Scientist: An asparagine in a target loop sits at the centre of this site, ringed by side chains from a nanobody. The target is the DNA translocase FtsK from Pseudomonas aeruginosa, possibly just one domain: MHDGITATLHIPRANGPGDDPLLKEAIRFVRETRRASISAIQRKLKIGYNRAARLVEEMELLNIVGPMKGDGSREVLS

The starting nanobody, numbered sequentially rather than by an antibody scheme, is: QVQLQESGGGLVQAGGSLRLSCAASGSDSRPLNSGWYRQAPGKQRELLASIRSNGIAFYADSVKDRFTISRDNAKNTVYLQINSLKPEDTAVYYCNSVRTGPNGGRALYWGQGTQVTVSS

Backbone model:
Amino acid sequence: MHDGITATLHIPRANGPGDDPLLKEAIRFVRETRRASISAIQRKLKIGYNRAARLVEEMELLNIVGPMKGDGSREVLS
Amino acid sequence: QVQLQESGGGLVQAGGSLRLSCAASGSDSRPLNSGWYRQAPGKQRELLASIRSNGIAFYADSVKDRFTISRDNAKNTVYLQINSLKPEDTAVYYCNSVRTGPNGGRALYWGQGTQVTVSS
């Protein structure tokens, strides 16, 4: 949780290697806006496509967002 | 088709414990990931814990010292052990999982929820 309404990941069980320092901000943005597209992350964080795609993929692995649906969208899970 | 069913909720006194279960039917494969969430009335759904196919688990800070996610692959079941329960933990608890579909795509499945009520 980043503030009173977001989860902060705790590492008693192990995390994946090398978390991107922008991950917390990406999670906050997605949760506040319910927008999980790569392009929205790119614009918000001012980063390239590949980095934004990796952040979205990490959020899927953390159960923050769902897998891409048939229409190309992703559900924001929390 | 995969169906997820939560169980193990109920009424418990503060300080007590419950073990919630999320049993999957209709699939032999392990989930790629699974998560436990809760939602109290009028509040947004909150991620509590998740577990990946390789066994790595993540926890929300609010529950990190009290909750433990685990799984039993033979029973196709994911568990959430919830200890030192407080009235603030009262909510409907949901599980989900992402699984590989027939064509290698990924699909998200949700359970129907199990009520946990913690009395003081």
């Amino acid at each position: 949780m980043h503030d009173g309404i977001t989860a902060t990941l705790h590492i008693p069980r192990a995390n994946g290697p090398g978390d991107d320092p922008l991950l917390k901000e990406a999670i906050r943005f997605v949760r506040e806006t319910r927008r999980a597209s790569i392009s929205a992350i790119q614009r918000k964080l001012k980063i390239g496509y590949n980095r934004a795609a990796r952040l979205v993929e990490e959020m899927e692995l953390l159960n923050i967002v769902g897998p891409m649906k048939g229409d190309g969208s992703r559900e924001v899970l929390s | 088709q995969v169906q997820l069913q939560e169980s193990g909720g109920g009424l418990v006194q503060a300080g007590g414990s419950l073990r919630l279960s999320c049993a999957a039917s209709g699939s032999d494969s392990r989930p790629l990931n699974s998560g436990w969430y809760r939602q109290a009335p009028g509040k947004q759904r909150e991620l509590l814990a998740s577990i990946r196919s390789n066994g790595i688990a993540f926890y929300a800070d609010s529950v990190k010292d009290r909750f433990t996610i685990s799984r039993d692959n033979a029973k196709n079941t994911v568990y959430l052990q919830i200890n030192s329960l407080k009235p603030e933990d009262t909510a409907v608890y949901y599980c989900n999982s992402v699984r590989t579909g027939p064509n290698g795509g990924r699909a998200l499945y949700w359970g129907q929820g199990t009520q946990v009520t913690v009395s003081s």

How do they meet?

Colleague: All structures and binding effects here are computed predictions, not measurements. That asparagine, Asn63, hydrogen-bonds with the binder's Tyr37 and Asn96. Around it, the target offers acidic Glu58, Glu60 and Glu75, and nonpolar Leu62, Pro67 and Leu77. Each mutant is compared with the parent sequence, the best binder so far.

Scientist: What does p.Ala57Leu/p.Arg106Val do?

Colleague: Predicted binding is reduced. Binder Ala57 has no steady contact, whereas Arg106 in CDR3 forms a salt bridge with target Glu60 and rests on Pro67. The mutant cannot be placed reliably. Losing the charge may matter, but the mutations aren't separated.

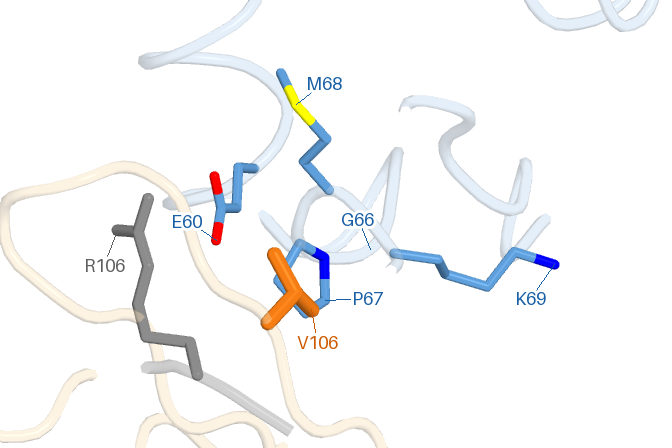
p.Arg106Val near target Glu60 and Pro67, with the old side chain gray, the new orange and target residues blue. Throughout, dashed lines are the polar contacts of just the one model drawn; the text counts only contacts that most of the models share.

Scientist: And p.Ser50Trp/p.Arg52Met, in CDR2?

Colleague: It is a much poorer predicted binder, with no dependable pose. In the parent, Ser50 lies against target Asn63 and Arg52 pairs with target Glu58. Tryptophan may crowd the site, and methionine cannot form a salt bridge.

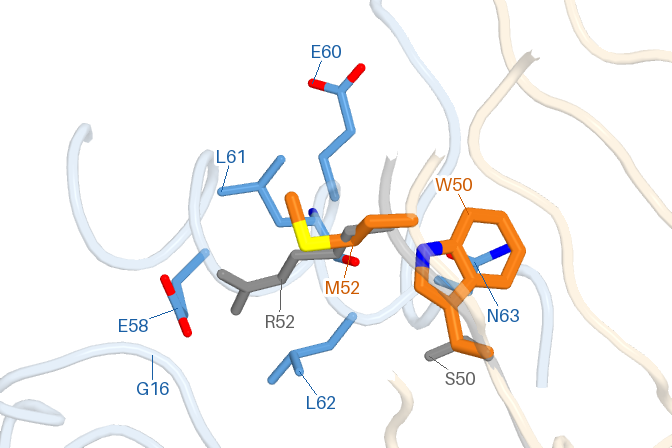
p.Ser50Trp/p.Arg52Met near target Glu58 and Asn63.

Scientist: What about p.Phe58Leu?

Colleague: It is predicted to be neutral, and isn't kept. This CDR2 residue gives up target Leu9 but still meets Leu62, so the aromatic ring seems dispensable.

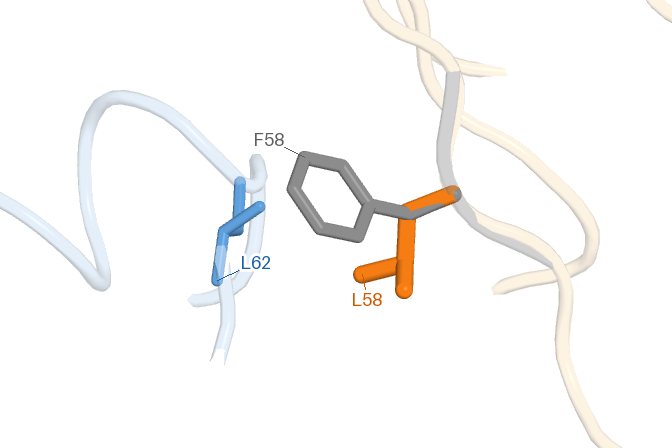
p.Phe58Leu beside target Leu62.

Scientist: How does p.Tyr59Glu/p.Leu108Met fare?

Colleague: The predicted effect is strongly negative. The parent's Tyr59, in CDR2, hydrogen-bonds backbone to backbone with target His10, and its Leu108, in CDR3, covers target Pro67. The mutant's placement is uncertain, and either change could be responsible.

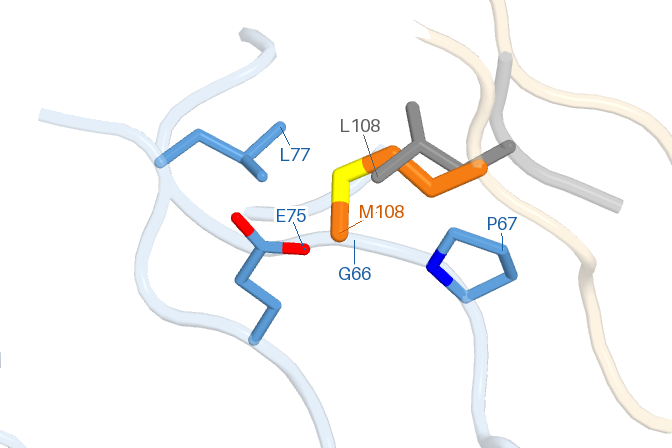
p.Leu108Met near target Pro67 and Leu77.

Scientist: And p.Arg106Ile?

Colleague: By the model, it is far less likely to bind, and no convincing pose emerges. Isoleucine, like valine, cannot pair with target Glu60, which suggests this position needs arginine's charge or reach.

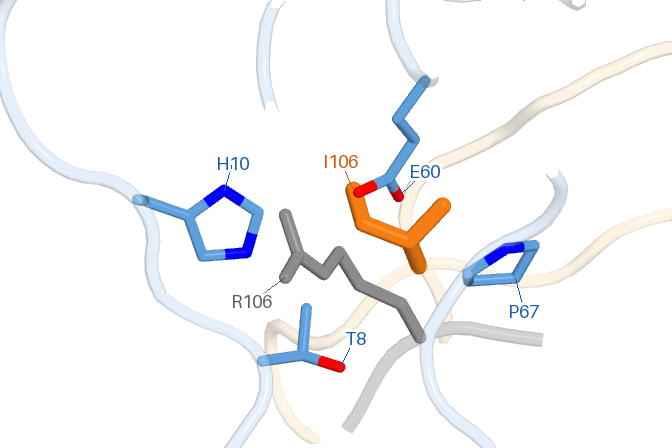
p.Arg106Ile with target Glu60 and Pro67.

Scientist: What happens with p.Tyr59Leu?

Colleague: Predicted binding is essentially unchanged, so the parent stays. The binder shifts, losing the backbone bond to target His10, and the leucine only grazes target Leu9.

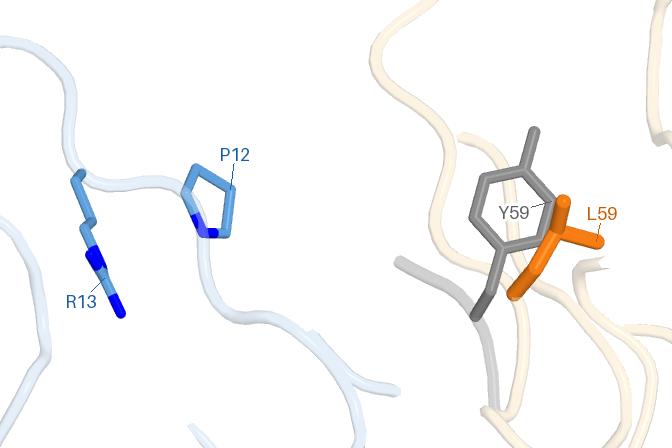
p.Tyr59Leu with target Pro12 and Arg13.

Scientist: And p.Tyr59Val?

Colleague: That is also predicted to be neutral, and is set aside. The pose moves and valine just brushes target Arg13. Apparently this parent can spare both tyrosine and its backbone bond.

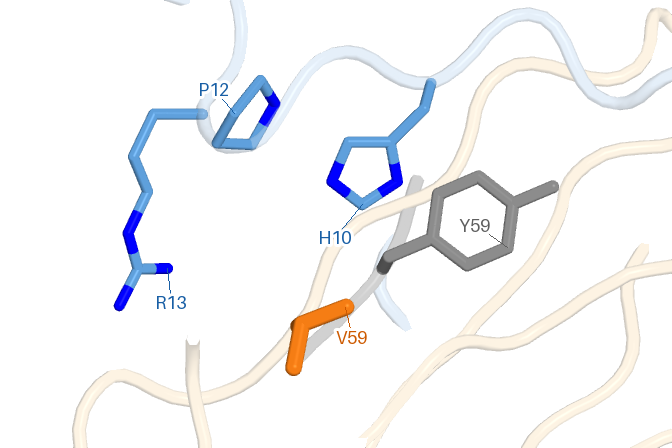
p.Tyr59Val with target His10, Pro12 and Arg13.

Scientist: What of p.Val98Ile, in CDR3?

Colleague: Predicted binding is improved, and this becomes the parent sequence. Valine contacts target Pro67; isoleucine reaches Gly66 as well, as the pose adjusts. Glycine leaves its backbone exposed, and the extra carbon plausibly covers it.

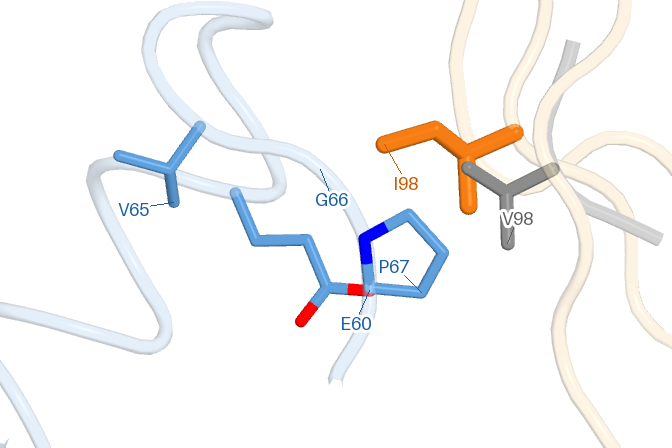
p.Val98Ile with target Gly66 and Pro67.

Scientist: And p.Ile98Phe?

Colleague: It is predicted to be highly deleterious. The fit against target Gly66 and Pro67 gives way to an uncertain pose, perhaps because a rigid ring is too large there.

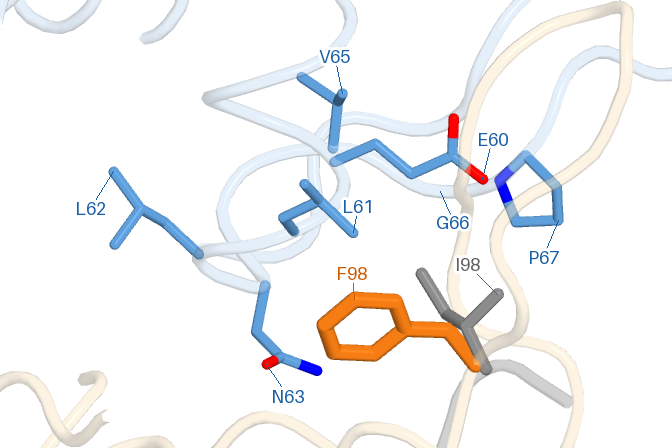
p.Ile98Phe near target Val65, Gly66 and Pro67.

Scientist: How about p.Ser50Arg/p.Tyr59Phe?

Colleague: Predicted binding is sharply reduced, with no trustworthy placement. Binder Ser50 now hydrogen-bonds to the backbone of target Leu62 beside Asn63, while Tyr59 only skims target Thr6, Thr8 and His10. Crowding by arginine is plausible but not isolated.

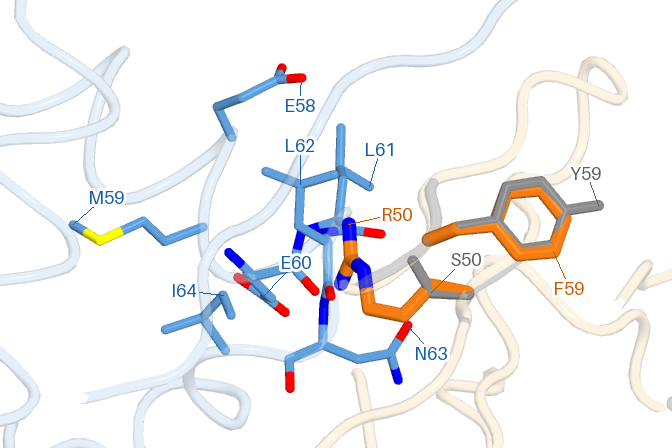
p.Ser50Arg/p.Tyr59Phe with target Leu62 and Asn63.

Scientist: What does p.Asn33Met do, in CDR1?

Colleague: It gives a far poorer predicted binder that lacks a settled pose. The binder's asparagine hydrogen-bonds to target Asn63 and the backbone of Glu60 and Leu61. Methionine is longer and nonpolar, so probably leaves those groups unsatisfied.

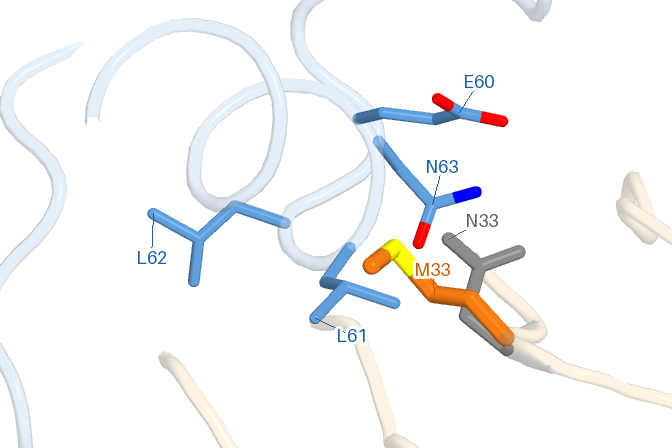
p.Asn33Met near target Glu60, Leu61 and Asn63.

Scientist: And p.Phe58Met/p.Leu108Phe?

Colleague: The predicted effect is heavily negative. The parent's Phe58 leans on target Leu62, and its Leu108 on target Pro67 and Leu77. Both replacements are hydrophobic, yet no reliable pose results; shape may matter, at either position.

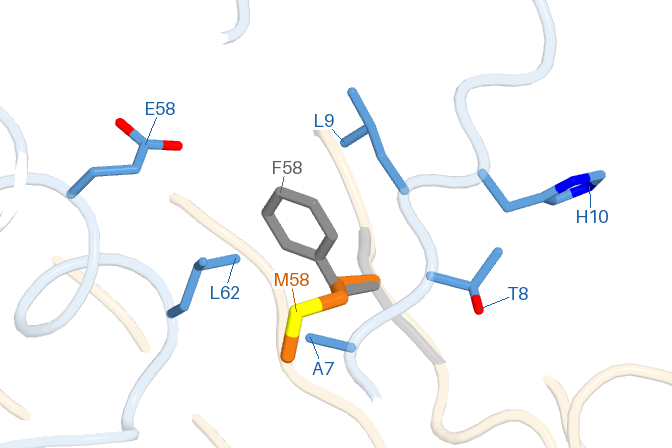
p.Phe58Met near target Leu9 and Leu62.

Scientist: What about p.Gly35Asn/p.Ile98Thr?

Colleague: The model makes it much less likely to bind, and cannot place it with confidence. Binder Gly35, in CDR1, lightly touches target Asn63, so a side chain might intrude. Threonine also puts a hydroxyl where isoleucine covers target Gly66 and Pro67.

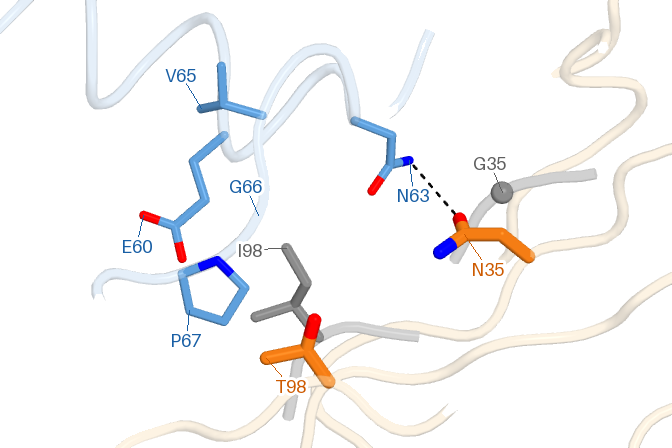
p.Gly35Asn/p.Ile98Thr with target Asn63, Gly66 and Pro67.

Scientist: And p.Phe58Leu/p.Tyr59Arg?

Colleague: Predicted binding is greatly improved, making this the new parent sequence. Binder Leu58 contacts target Leu9 and Ile11 besides Leu62, and Arg59 restores the backbone bond with target His10. Elsewhere, binder Tyr37 gains a hydrogen bond to target Asn63, and binder Leu47 trades that residue for target Ser78. Leucine alone was neutral in an earlier parent and arginine isn't seen alone, so the pair shares the credit. A backbone bond doesn't explain why arginine would suit.

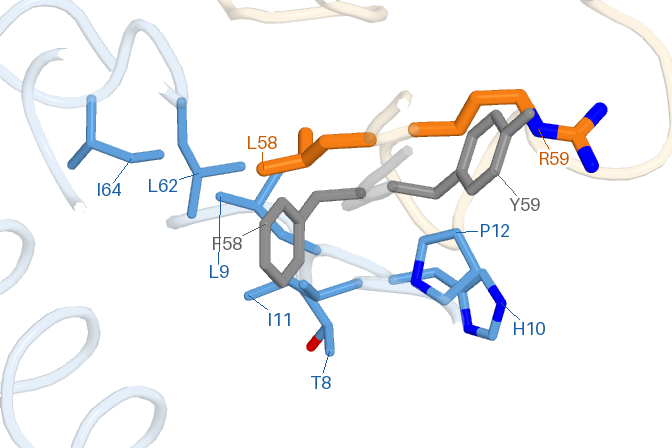
p.Phe58Leu/p.Tyr59Arg with target Leu9, His10, Ile11 and Leu62.

Scientist: How does p.Ala107Gly/p.Leu108Arg fare?

Colleague: It is predicted to be strongly deleterious, leaving the pose unresolved. Binder Ala107 hardly meets target Pro67, while Leu108 covers it and Leu77. Glycine may loosen CDR3, and arginine brings charge to a nonpolar patch.

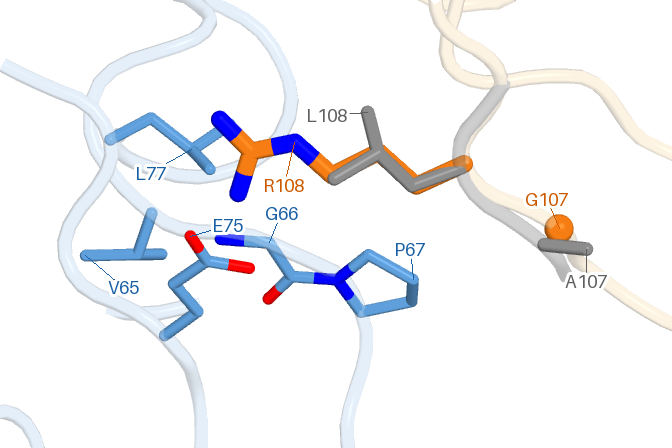
p.Ala107Gly/p.Leu108Arg near target Pro67 and Leu77.

Scientist: And p.Asn33Thr?

Colleague: This is a better predicted binder, and it is carried forward. Threonine keeps the hydrogen bonds to target Asn63 and the Leu61 backbone, drops the one to Glu60, and nestles against Leu61 instead of Asn63. Unlike methionine, it is short and polar, and its methyl group may supply the new packing.

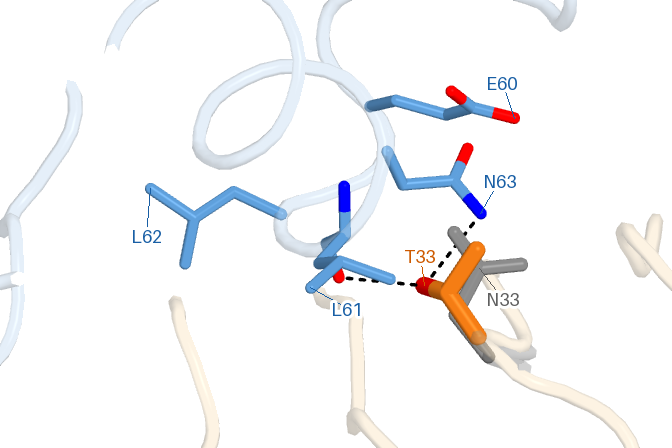
p.Asn33Thr with target Glu60, Leu61 and Asn63.

Scientist: What about p.Ser50Ile/p.Ile98Lys?

Colleague: Predicted binding is greatly reduced, with no credible pose. Isoleucine lacks the hydroxyl that binder Ser50 offers the target's Leu62 backbone, and lysine brings charge to target Gly66 and Pro67. Either could hurt.

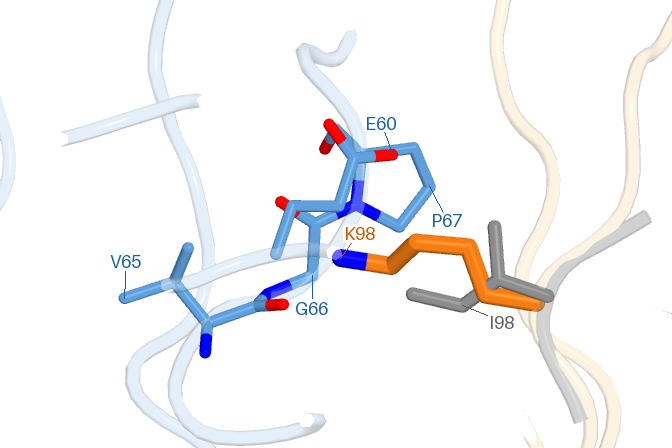
p.Ile98Lys near target Gly66 and Pro67.

Scientist: Which design is best overall?

Colleague: The one carrying p.Asn33Thr/p.Phe58Leu/p.Tyr59Arg/p.Val98Ile, a far better predicted binder than the start, with a confidently modelled interface: QVQLQESGGGLVQAGGSLRLSCAASGSDSRPLTSGWYRQAPGKQRELLASIRSNGIALRADSVKDRFTISRDNAKNTVYLQINSLKPEDTAVYYCNSIRTGPNGGRALYWGQGTQVTVSS

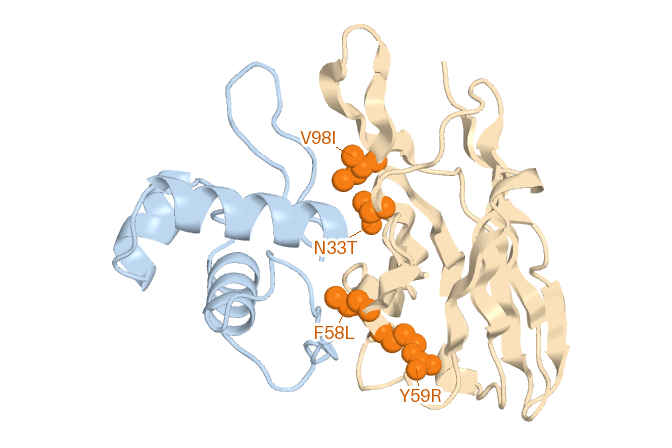
The whole final complex, with the target pale blue, the binder pale orange and side chains that differ from the start as orange spheres.

Scientist: So what does this target want?

Colleague: The predictions favor hydrogen-bonding partners around target Asn63 and the neighbouring backbone: binder Thr33, Tyr37, Ser50 and Asn96. Binder arginines meet the acidic residues, Arg45 with target Glu75, Arg52 with Glu58, and Arg106 with Glu57 and Glu60. Medium-sized aliphatic side chains suit the nonpolar patches: binder Ile98 on target Gly66 and Pro67, binder Leu108 on target Pro67 and Leu77, and binder Leu58 on target Leu9, Ile11, Pro12 and Leu62. Leu58 is favored together with binder Arg59, whose backbone pairs with target His10.

They argue against methionine at binder position 33, phenylalanine at 98 and isoleucine at 106. Larger residues at 35 or 50, polar ones at 98, and replacements for Arg52 or Leu108 also look unfavorable, though that evidence comes only from double mutants.